Antibody substitutions against an Alistipes thioredoxin

The target, thioredoxin from Alistipes (possibly one domain of the protein): MKDFDKIIWRDAVTLADFFATWCGPCQAMVPVIDRFQTEMNGRADVYRIDVDDPDMLEIVRRYNISSVPTLVIFRRGEVLWRRSGLIGYRELREAFDTIEQREHAVHH

The starting antibody Fv, with heavy and light variable domains: VH: QVQLVQSGAEVKKPGESLKISCKGSGYTFTSYQIGWVRQKPGKGLEWVGIIFPLSNWKRYSPSFQGLVTFSADKSSSTAYLQWSSLQASDTAIYYCARDKMYELRILLDVWGQGTTVTVSS VL: QSVLTQPPSASGTPGQRVTISCSGGSSLTGNSRVNWYQQLPATAPKLLIYNNNRRPSGVSDRFSGSKSGTSASLAISGLQSVDEADYFCAAIDSSLSVLLFGGGTKLTVL

Backbone model:
């Protein structure tokens, strides 16, 4: 998609949260994602994608989103990590820290 | 085996309160949503709403917003549907069902046997 | 008003093939996924067909589902007296993101 593609192709890390409004586990992820966004303090951007939104149908298909919630981390157009299901903050943060270390090593 | 067992039939008068139960077994209760479905006598199925017992997050069908309350007790693997003031129009069978959330949709894969609620003066 | 429309009744004789339609109009899209529930007399509903055309384990292959555009169909081949029941389609409304049930079809086996 025009705007979504611009977002994920940036050098900044993007966390995409694929959700549905009828999904209780998706709502339970909100405080986890809010904490992540706050603690990143601009080091990562967060986007929420409603899987029932007709405008998001192509994106849902492209990345093979078959369950909610699904979290995906992007940078420079690449999927760096994905996880389906409810997770806690510690798991999300550990995944981010691992990605950050890996990306740092690649740029040396 | 995955099973939902509901509380027994209720006969009530208008204005009385009621709380009916739905106990899950054979699966991890807090990993799935519980949906509630109403069926008035001689009528079809109506989605009442859903609850996610782990977080107590709830969503009511617009038609039922303000008419009923969902709750759950994680320690007893039990979901509840309750009314503060029953009306004769609440007469119906109420089903609970487990929502599998398969392939981006609400999929009610296991149903309780239903609780018949009769409200008459 | 978001609505899944089914004929209120259908009938057939043993051995025949019967179809039950479900029309969603604006409530369904080409990507919507339709489930079917069977309700035998005086029993709870039971999942019969999911994701338009898939059968759960334990459901006879006499039952099949299909979807074309914004319309879905349940077919029952080799009709038997035990198939006499109410049949409901269900789907998420494409604009409201709520679960809808069709009005139900009462199938009579003559």
């Amino acid at each position: 998609m025009k705007d979504f593609d611009k977002i994920i192709w940036r050098d900044a890390v993007t966390l995409a949260d694929f959700f549905a409004t009828w999904c209780g586990p998706c709502q339970a992820m909100v405080p986890v994602i809010d904490r992540f966004q706050t603690e990143m303090n601009g080091r990562a951007d967060v986007y929420r994608i409603d899987v029932d939104d007709p405008d998001m149908l192509e994106i849902v298909r492209r990345y093979n989103i078959s369950s909610v919630p699904t979290l995906v981390i992007f940078r420079r157009g690449e999927v760096l990590w994905r996880r389906s299901g409810l997770i806690g903050y510690r798991e999300l943060r550990e995944a981010f820290d691992t990605i950050e270390q890996r990306e740092h090593a690649v740029h040396h | 085996q995955v099973q939902l067992v509901q509380s027994g039939a209720e006969v009530k008068k208008p204005g009385e309160s009621l709380k009916i139960s739905c106990k899950g077994s054979g699966y991890t209760f807090t990993s799935y949503q519980i949906g509630w479905v109403r069926q008035k006598p001689g009528k079809g199925l109506e989605w009442v709403g859903i609850i996610f017992p782990l977080s107590n997050w709830k969503r009511y069908s617009p038609s039922f917003q303000g008419l009923v309350t969902f709750s759950a007790d994680k320690s007893s693997s039990t979901a509840y549907l309750q009314w503060s003031s029953l009306q004769a129009s609440d007469t119906a069978i109420y089903y609970c069902a487990r929502d599998k959330m398969y392939e981006l949709r609400i999929l009610l894969d296991v149903w309780g046997q239903g609780t018949t609620v009769t409200v008459s003066s | 008003q978001s609505v899944l429309t089914q004929p209120p009744s259908a009938s057939g004789t043993p051995g025949q093939r019967v179809t039950i339609s479900c029309s969603g109009g604006s409530s369904l899209t080409g990507n919507s996924r339709v489930n079917w529930y069977q309700q035998l007399p005086a029993t709870a509903p039971k999942l019969l067909i999911y994701n338009n055309n898939r059968r759960p384990s334990g459901v006879s292959d006499r039952f099949s589902g299909s979807k074309s555009g914004t319309s879905a169909s349940l077919a029952i081949s080799g009709l038997q007296s035990v198939d006499e029941a109410d049949y409901f389609c269900a789907a998420i409304d494409s604009s409201l993101s709520v679960l809808l049930f069709g009005g139900g079809t009462k199938l009579t086996v003559l």

The site centers on the target's Trp22, Cys23, Gly24 and Pro25, part of the classic thioredoxin active-site motif, and extends to Val51, Asp52 and the loop from Ile65 to Val68. Numbering runs sequentially along each chain, not by an antibody scheme, and binder residues are labelled heavy or light. All structures and outcomes here are computed predictions, not measurements.

At the start, heavy Gln33 hydrogen-bonds to the backbone of target Trp22 and Gly24, while heavy Ile50, Phe52, Trp57, Met101 and Ile106 surround the motif. Heavy Leu104 lies against target Val51 and Ile65 to Ser67. Heavy Arg59 hydrogen-bonds to target Thr21, and light Ser97 to target Asp52. Each candidate is compared with the reference, the best design so far.

1. How does the starting design respond to heavy L104E, light N31D and light I92Y? Result: the candidate ranks lower. In CDR-H3, heavy Glu104 keeps target Val51 and forms a backbone hydrogen bond with Ser66, but gives up the leucine's packing along Ile65 to Ser67. Light Asp31 gains a salt bridge to target Arg61, and light Tyr92 meets target Trp22 more fully than isoleucine does. Heavy Arg105 pairs with target Asp52, while side-chain hydrogen bonds from heavy Arg59 and light Ser97 disappear. A carboxylate in a partly nonpolar spot may outweigh the gains, though no substitution is isolated. The reference stays.

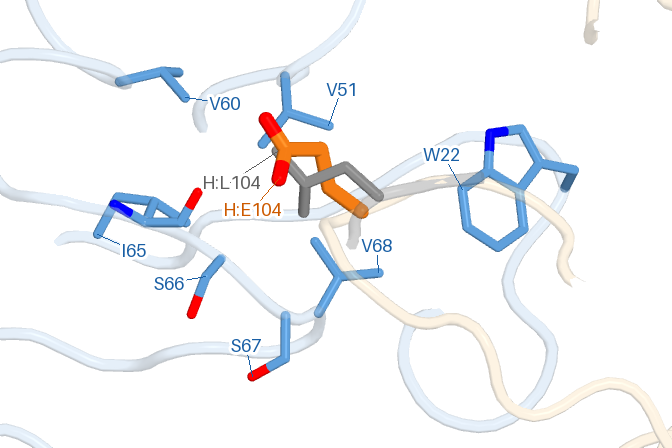
Heavy L104E near target Trp22, Val51 and Ile65 to Val68, with the old side chain gray, the new one orange and target residues blue. Each close-up shows one of several predicted models, with close polar atoms joined by dashes; the description keeps to bonds found in a majority of the models.

2. What follows from heavy Y102K with light T29V? Result: predicted affinity increases. Neither original residue has a steady contact with the target. Heavy Lys102, in CDR-H3, only grazes target Ser66, and light Val29, in CDR-L1, stays clear. Light Ser97 moves its hydrogen bond from target Asp52 to Thr21, and heavy Arg59 loses its bonds to Thr21. These contacts do not explain the gain. Both substitutions enter the reference.

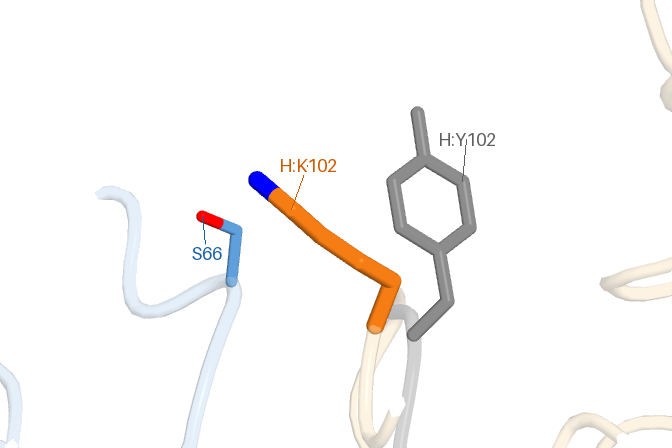
Heavy Y102K beside target Ser66.

3. Where does a candidate with heavy I106V and light S97H rank? Result: it ranks below the reference and is set aside. Heavy Val106 still rests on target Trp22, and light His97, in CDR-L3, both touches and hydrogen-bonds to target Thr21, as the serine does. The shorter valine may cover the indole less well, or histidine may crowd its neighbors, but the unchanged contacts cannot settle this.

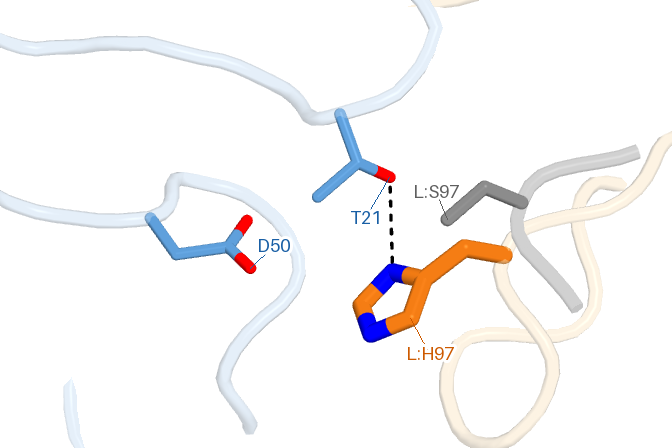
Light S97H with target Thr21 and Asp50.

4. What happens with heavy F52Q and light R33H? Result: predicted affinity decreases sharply, and the reference is kept. The complex is no longer modelled reliably, so the new contacts are unknown. In the reference, heavy Phe52 of CDR-H2 covers target Gly24 and Pro25, whereas light Arg33 has no lasting contact. Glycine and proline offer a good bed for a flat ring, which makes the flexible, polar glutamine the likelier cause, although the arginine could matter indirectly.

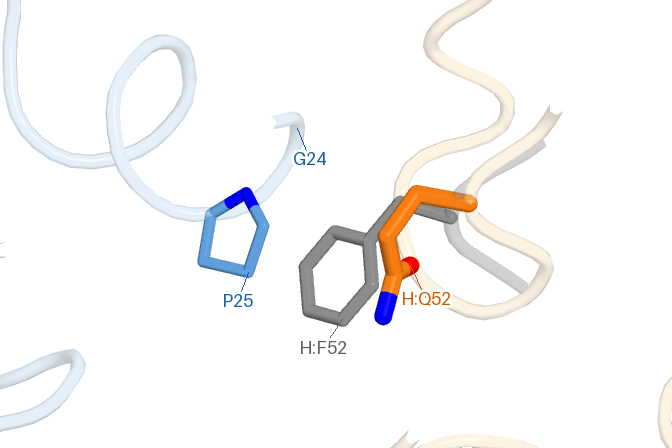
Heavy F52Q at target Gly24 and Pro25.

5. How do heavy F52Y, heavy M101Q and light V29T fare together? Result: this candidate ranks lower and is dropped. Heavy Tyr52 still covers target Gly24 and Pro25, heavy Gln101 takes over the methionine's contacts with target Trp22 and Pro25, and light position 29 remains away from the target. Both heavy substitutions bring polar groups to a largely nonpolar surface, so the cost of shedding water is a plausible explanation.

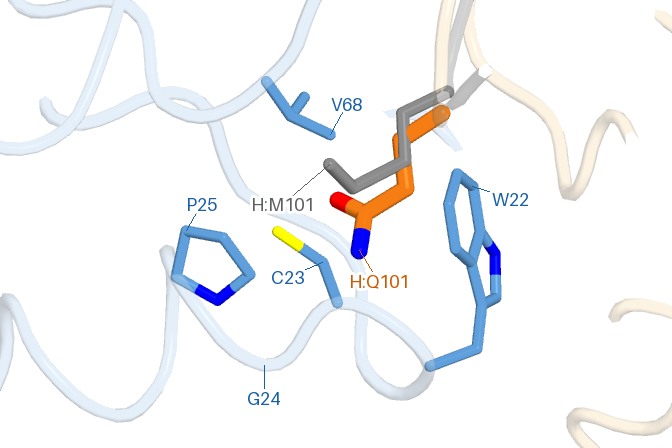
Heavy M101Q near target Trp22 to Pro25 and Val68.

6. What is the effect of heavy F52H with heavy L104F? Result: the candidate ranks far lower, leaving the reference in place. No trustworthy arrangement of the complex emerges. Histidine puts a smaller, more polar ring where heavy Phe52 meets target Gly24 and Pro25. Phenylalanine puts a broad, rigid ring where heavy Leu104 fits beside target Val51 and Ile65 to Ser67. Either could be responsible.

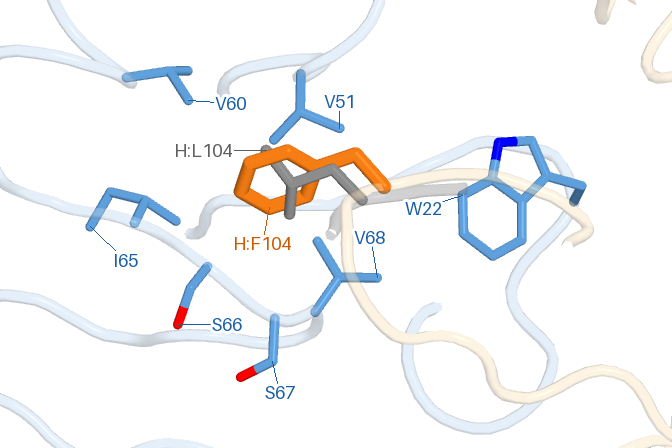
Heavy L104F amid target Trp22, Val51, Val60 and Ile65 to Val68.

7. And if heavy L104F comes with light N31R and light S94Y? Result: a large decrease in predicted affinity follows. Heavy Phe104 loses the leucine's contacts and merely brushes target Trp22. Light Arg31 is as marginal as the asparagine, while light Tyr94 adds a hydrogen bond to target Asp52. Heavy Gln33 loses its bond to the target Trp22 backbone and its contact with Cys23. With both Phe104 candidates falling so far, the ring probably fits badly and displaces the binder. Nothing is carried forward.

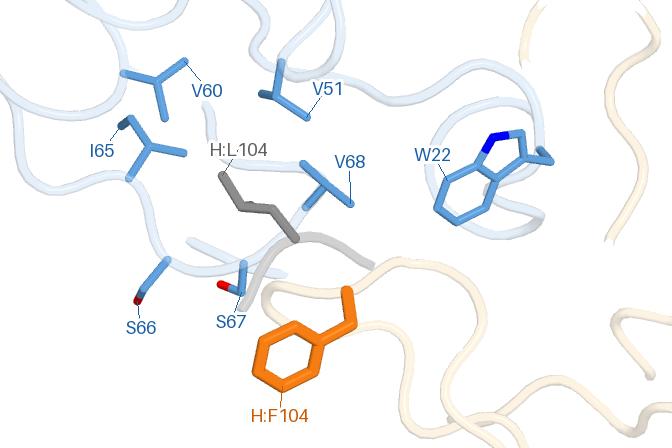
Heavy L104F with target Trp22, Val51 and the Ile65 to Val68 loop.

8. What comes of heavy M101G, heavy L107T and light V29T? Result: the candidate ranks higher. Glycine at heavy 101 gives up the methionine's contacts with target Trp22 and Pro25, and neither heavy 107 nor light 29 touches the target steadily, before or after. Heavy Glu103, however, shifts its backbone hydrogen bond from target Ser66 to Val68, and heavy Arg59 regains a bond to target Thr21. Glycine may let CDR-H3 settle differently, an option the glutamine of candidate 5 would not offer, but the credit cannot be divided. This becomes the reference, with light 29 back to its original threonine.

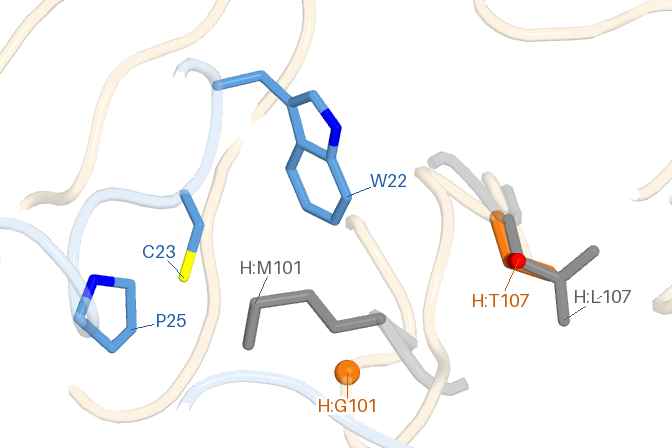
Heavy M101G and L107T with target Trp22, Cys23 and Pro25.

9. How does the design take heavy E103G and light G30A? Result: predicted affinity decreases greatly, so neither is kept. Heavy Gly103 preserves the backbone bond to target Val68, but neighboring heavy Leu104 loses its own to target Ser66. Heavy Arg59 trades its bond to target Thr21 for contact with Trp22. Light Ala30 only skims target Leu57 and Arg61. Another glycine may leave CDR-H3 too loose, or alanine may strain CDR-L1; the contact changes look modest for so large a fall.

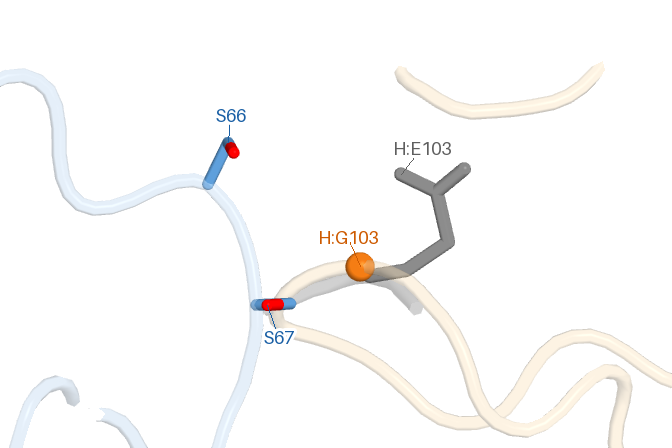
Heavy E103G beside target Ser66 and Ser67.

10. What do heavy W57K and heavy L104V do? Result: they rank far below the reference, which stands. The binder's placement becomes too uncertain to read contacts. Heavy Trp57, in CDR-H2, normally spreads over target Trp22, Cys23, Gly24 and Gln27, a surface that a thin, charged lysine is unlikely to cover. Valine also shortens the reach of heavy 104 toward target Val51, so both may contribute.

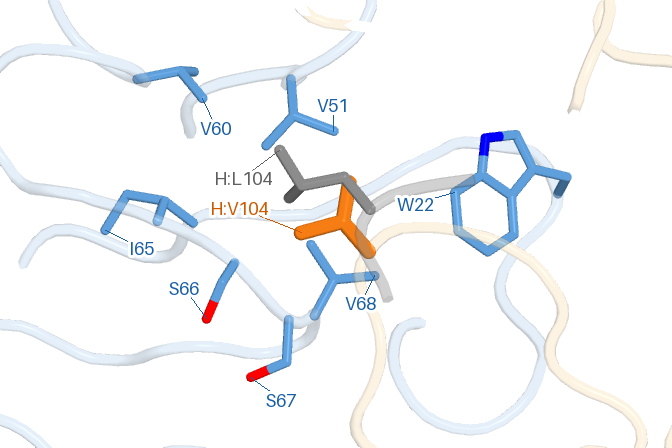
Heavy L104V near target Val51, Val60 and Ile65 to Val68.

11. What if heavy L104V is paired with heavy E103N? Result: this candidate also ranks much lower and is discarded. Heavy Val104 holds target Ile65 to Ser67 and the backbone bond to Ser66, but misses Val51. Heavy Asn103 loses the bond to target Val68 and makes only glancing contacts. That bond uses main-chain atoms, so its loss suggests a shifted loop, which either substitution could cause.

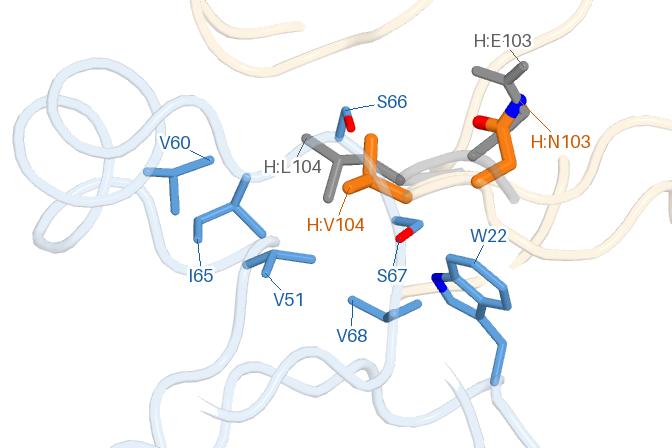
Heavy L104V and E103N with target Trp22, Val51 and Ile65 to Val68.

12. Where do heavy L104K and heavy I106L leave the design? Result: predicted affinity decreases steeply, and the reference is unchanged. Heavy Lys104 abandons the leucine's contacts, including the backbone bond to target Ser66, and lies against Val68 instead. Heavy Glu103 loses its bond to target Val68, while heavy Leu106 still meets target Trp22. Together with the glutamate of candidate 1, this suggests that heavy 104 is a poor place for either charge.

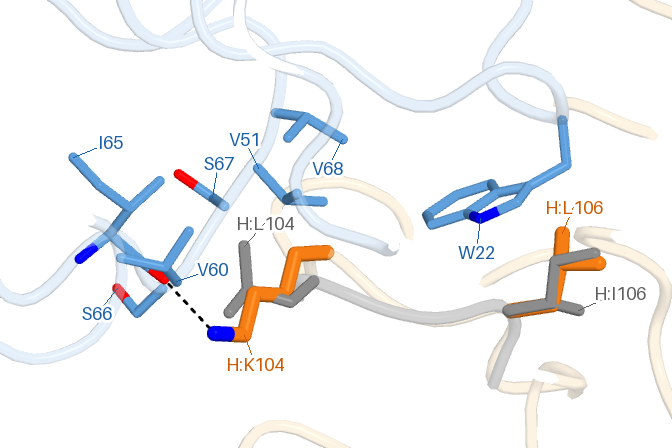
Heavy L104K and I106L with target Trp22, Val51 and Ile65 to Val68.

13. What is the outcome of heavy K102S, heavy R105N and light G30D? Result: the candidate ranks about level, so the reference is retained. Heavy Asn105 gives up the arginine's salt bridge to target Asp52 and hydrogen bond to the Val51 backbone. The backbone bonds from heavy 103 and 104 also go. Heavy Ser102 and light Asp30 remain peripheral, but light Asn31 gains a bond to the target Leu57 backbone and contact with Arg61. Those gains may offset the losses, or the lost polar contacts may be worth little.

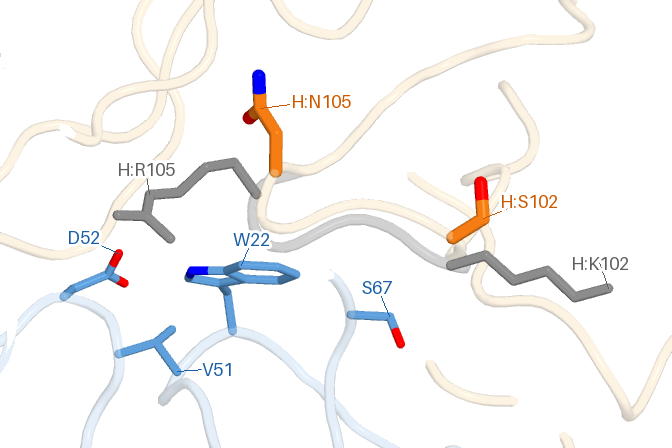
Heavy R105N and K102S with target Trp22, Val51, Asp52 and Ser67.

14. How do heavy D99N and light I92V compare with the reference? Result: the pair ranks lower and is not adopted. Heavy 99 has only a faint contact with target Trp22 in either form. In CDR-L3, light Ile92 sits against that tryptophan, whereas the shorter valine scarcely reaches it. Thinner cover of the indole is a reasonable explanation, though removing the aspartate's charge could also disturb CDR-H3.

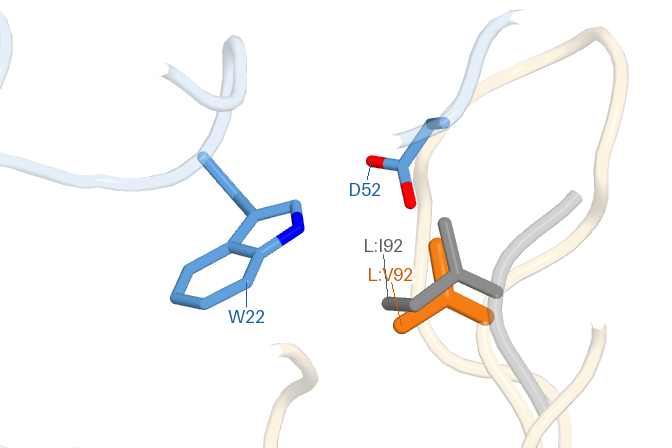
Light I92V beside target Trp22 and Asp52.

15. What results from heavy L104I with light I92F? Result: predicted affinity increases, and both are kept. Light Phe92 reaches target Thr21 and Asp52 as well as Trp22. Heavy Trp47, Ile50 and Arg59 also close against target Trp22, though Arg59 loses its bond to Thr21. Heavy Ile104 keeps target Ser66 and Ser67 but loses Val51, Ile65 and the backbone bond. Fuller enclosure of the tryptophan probably drives the gain, with isoleucine perhaps simply tolerated. The similar ring in candidate 1 comes with a hydroxyl and a charged heavy 104, which may mask any benefit there.

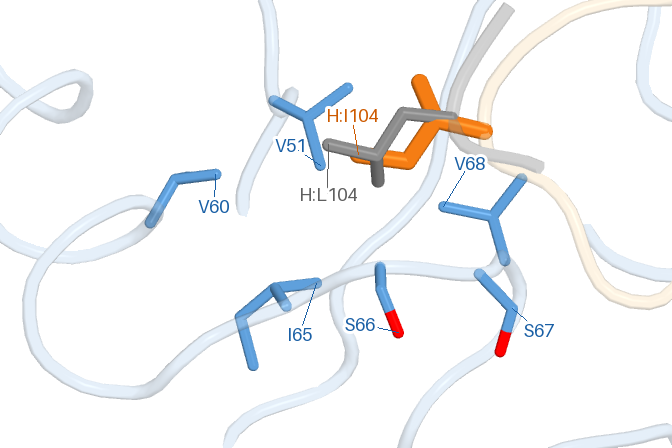
Heavy L104I near target Val51, Val60 and Ile65 to Val68.

Candidate 15 is the best design overall. It ranks far higher than the start, has a confidently predicted interface, and carries heavy M101G, Y102K, L104I and L107T with light I92F.

Its sequence: VH: QVQLVQSGAEVKKPGESLKISCKGSGYTFTSYQIGWVRQKPGKGLEWVGIIFPLSNWKRYSPSFQGLVTFSADKSSSTAYLQWSSLQASDTAIYYCARDKGKEIRITLDVWGQGTTVTVSS VL: QSVLTQPPSASGTPGQRVTISCSGGSSLTGNSRVNWYQQLPATAPKLLIYNNNRRPSGVSDRFSGSKSGTSASLAISGLQSVDEADYFCAAFDSSLSVLLFGGGTKLTVL

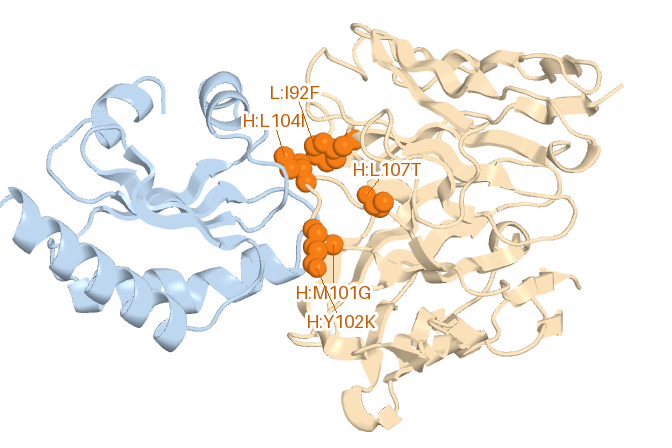
The whole final complex, with the target pale blue, the binder pale orange and side chains that differ from the start as orange spheres.

What does this target want from a binder? The predictions favor an aromatic and aliphatic enclosure for target Trp22, built from heavy Trp47, Ile50, Trp57 and Ile106 and light Phe92. Heavy Phe52 covers target Gly24 and Pro25, and heavy Gln33 hydrogen-bonds to the motif's backbone. Along target Ser66 to Val68, they favor leucine or isoleucine at heavy 104, with Glu103 beside it and glycine at 101. The salt bridge from heavy Arg105 to target Asp52 persists in the final design but appears replaceable. Since substitutions always come in groups, the cautions are inferences: avoid charged, aromatic or shorter side chains at heavy 104, more polar replacements for heavy Phe52 and Trp57, glycine or asparagine at heavy 103, and trimming heavy 106 or light 92 to valine.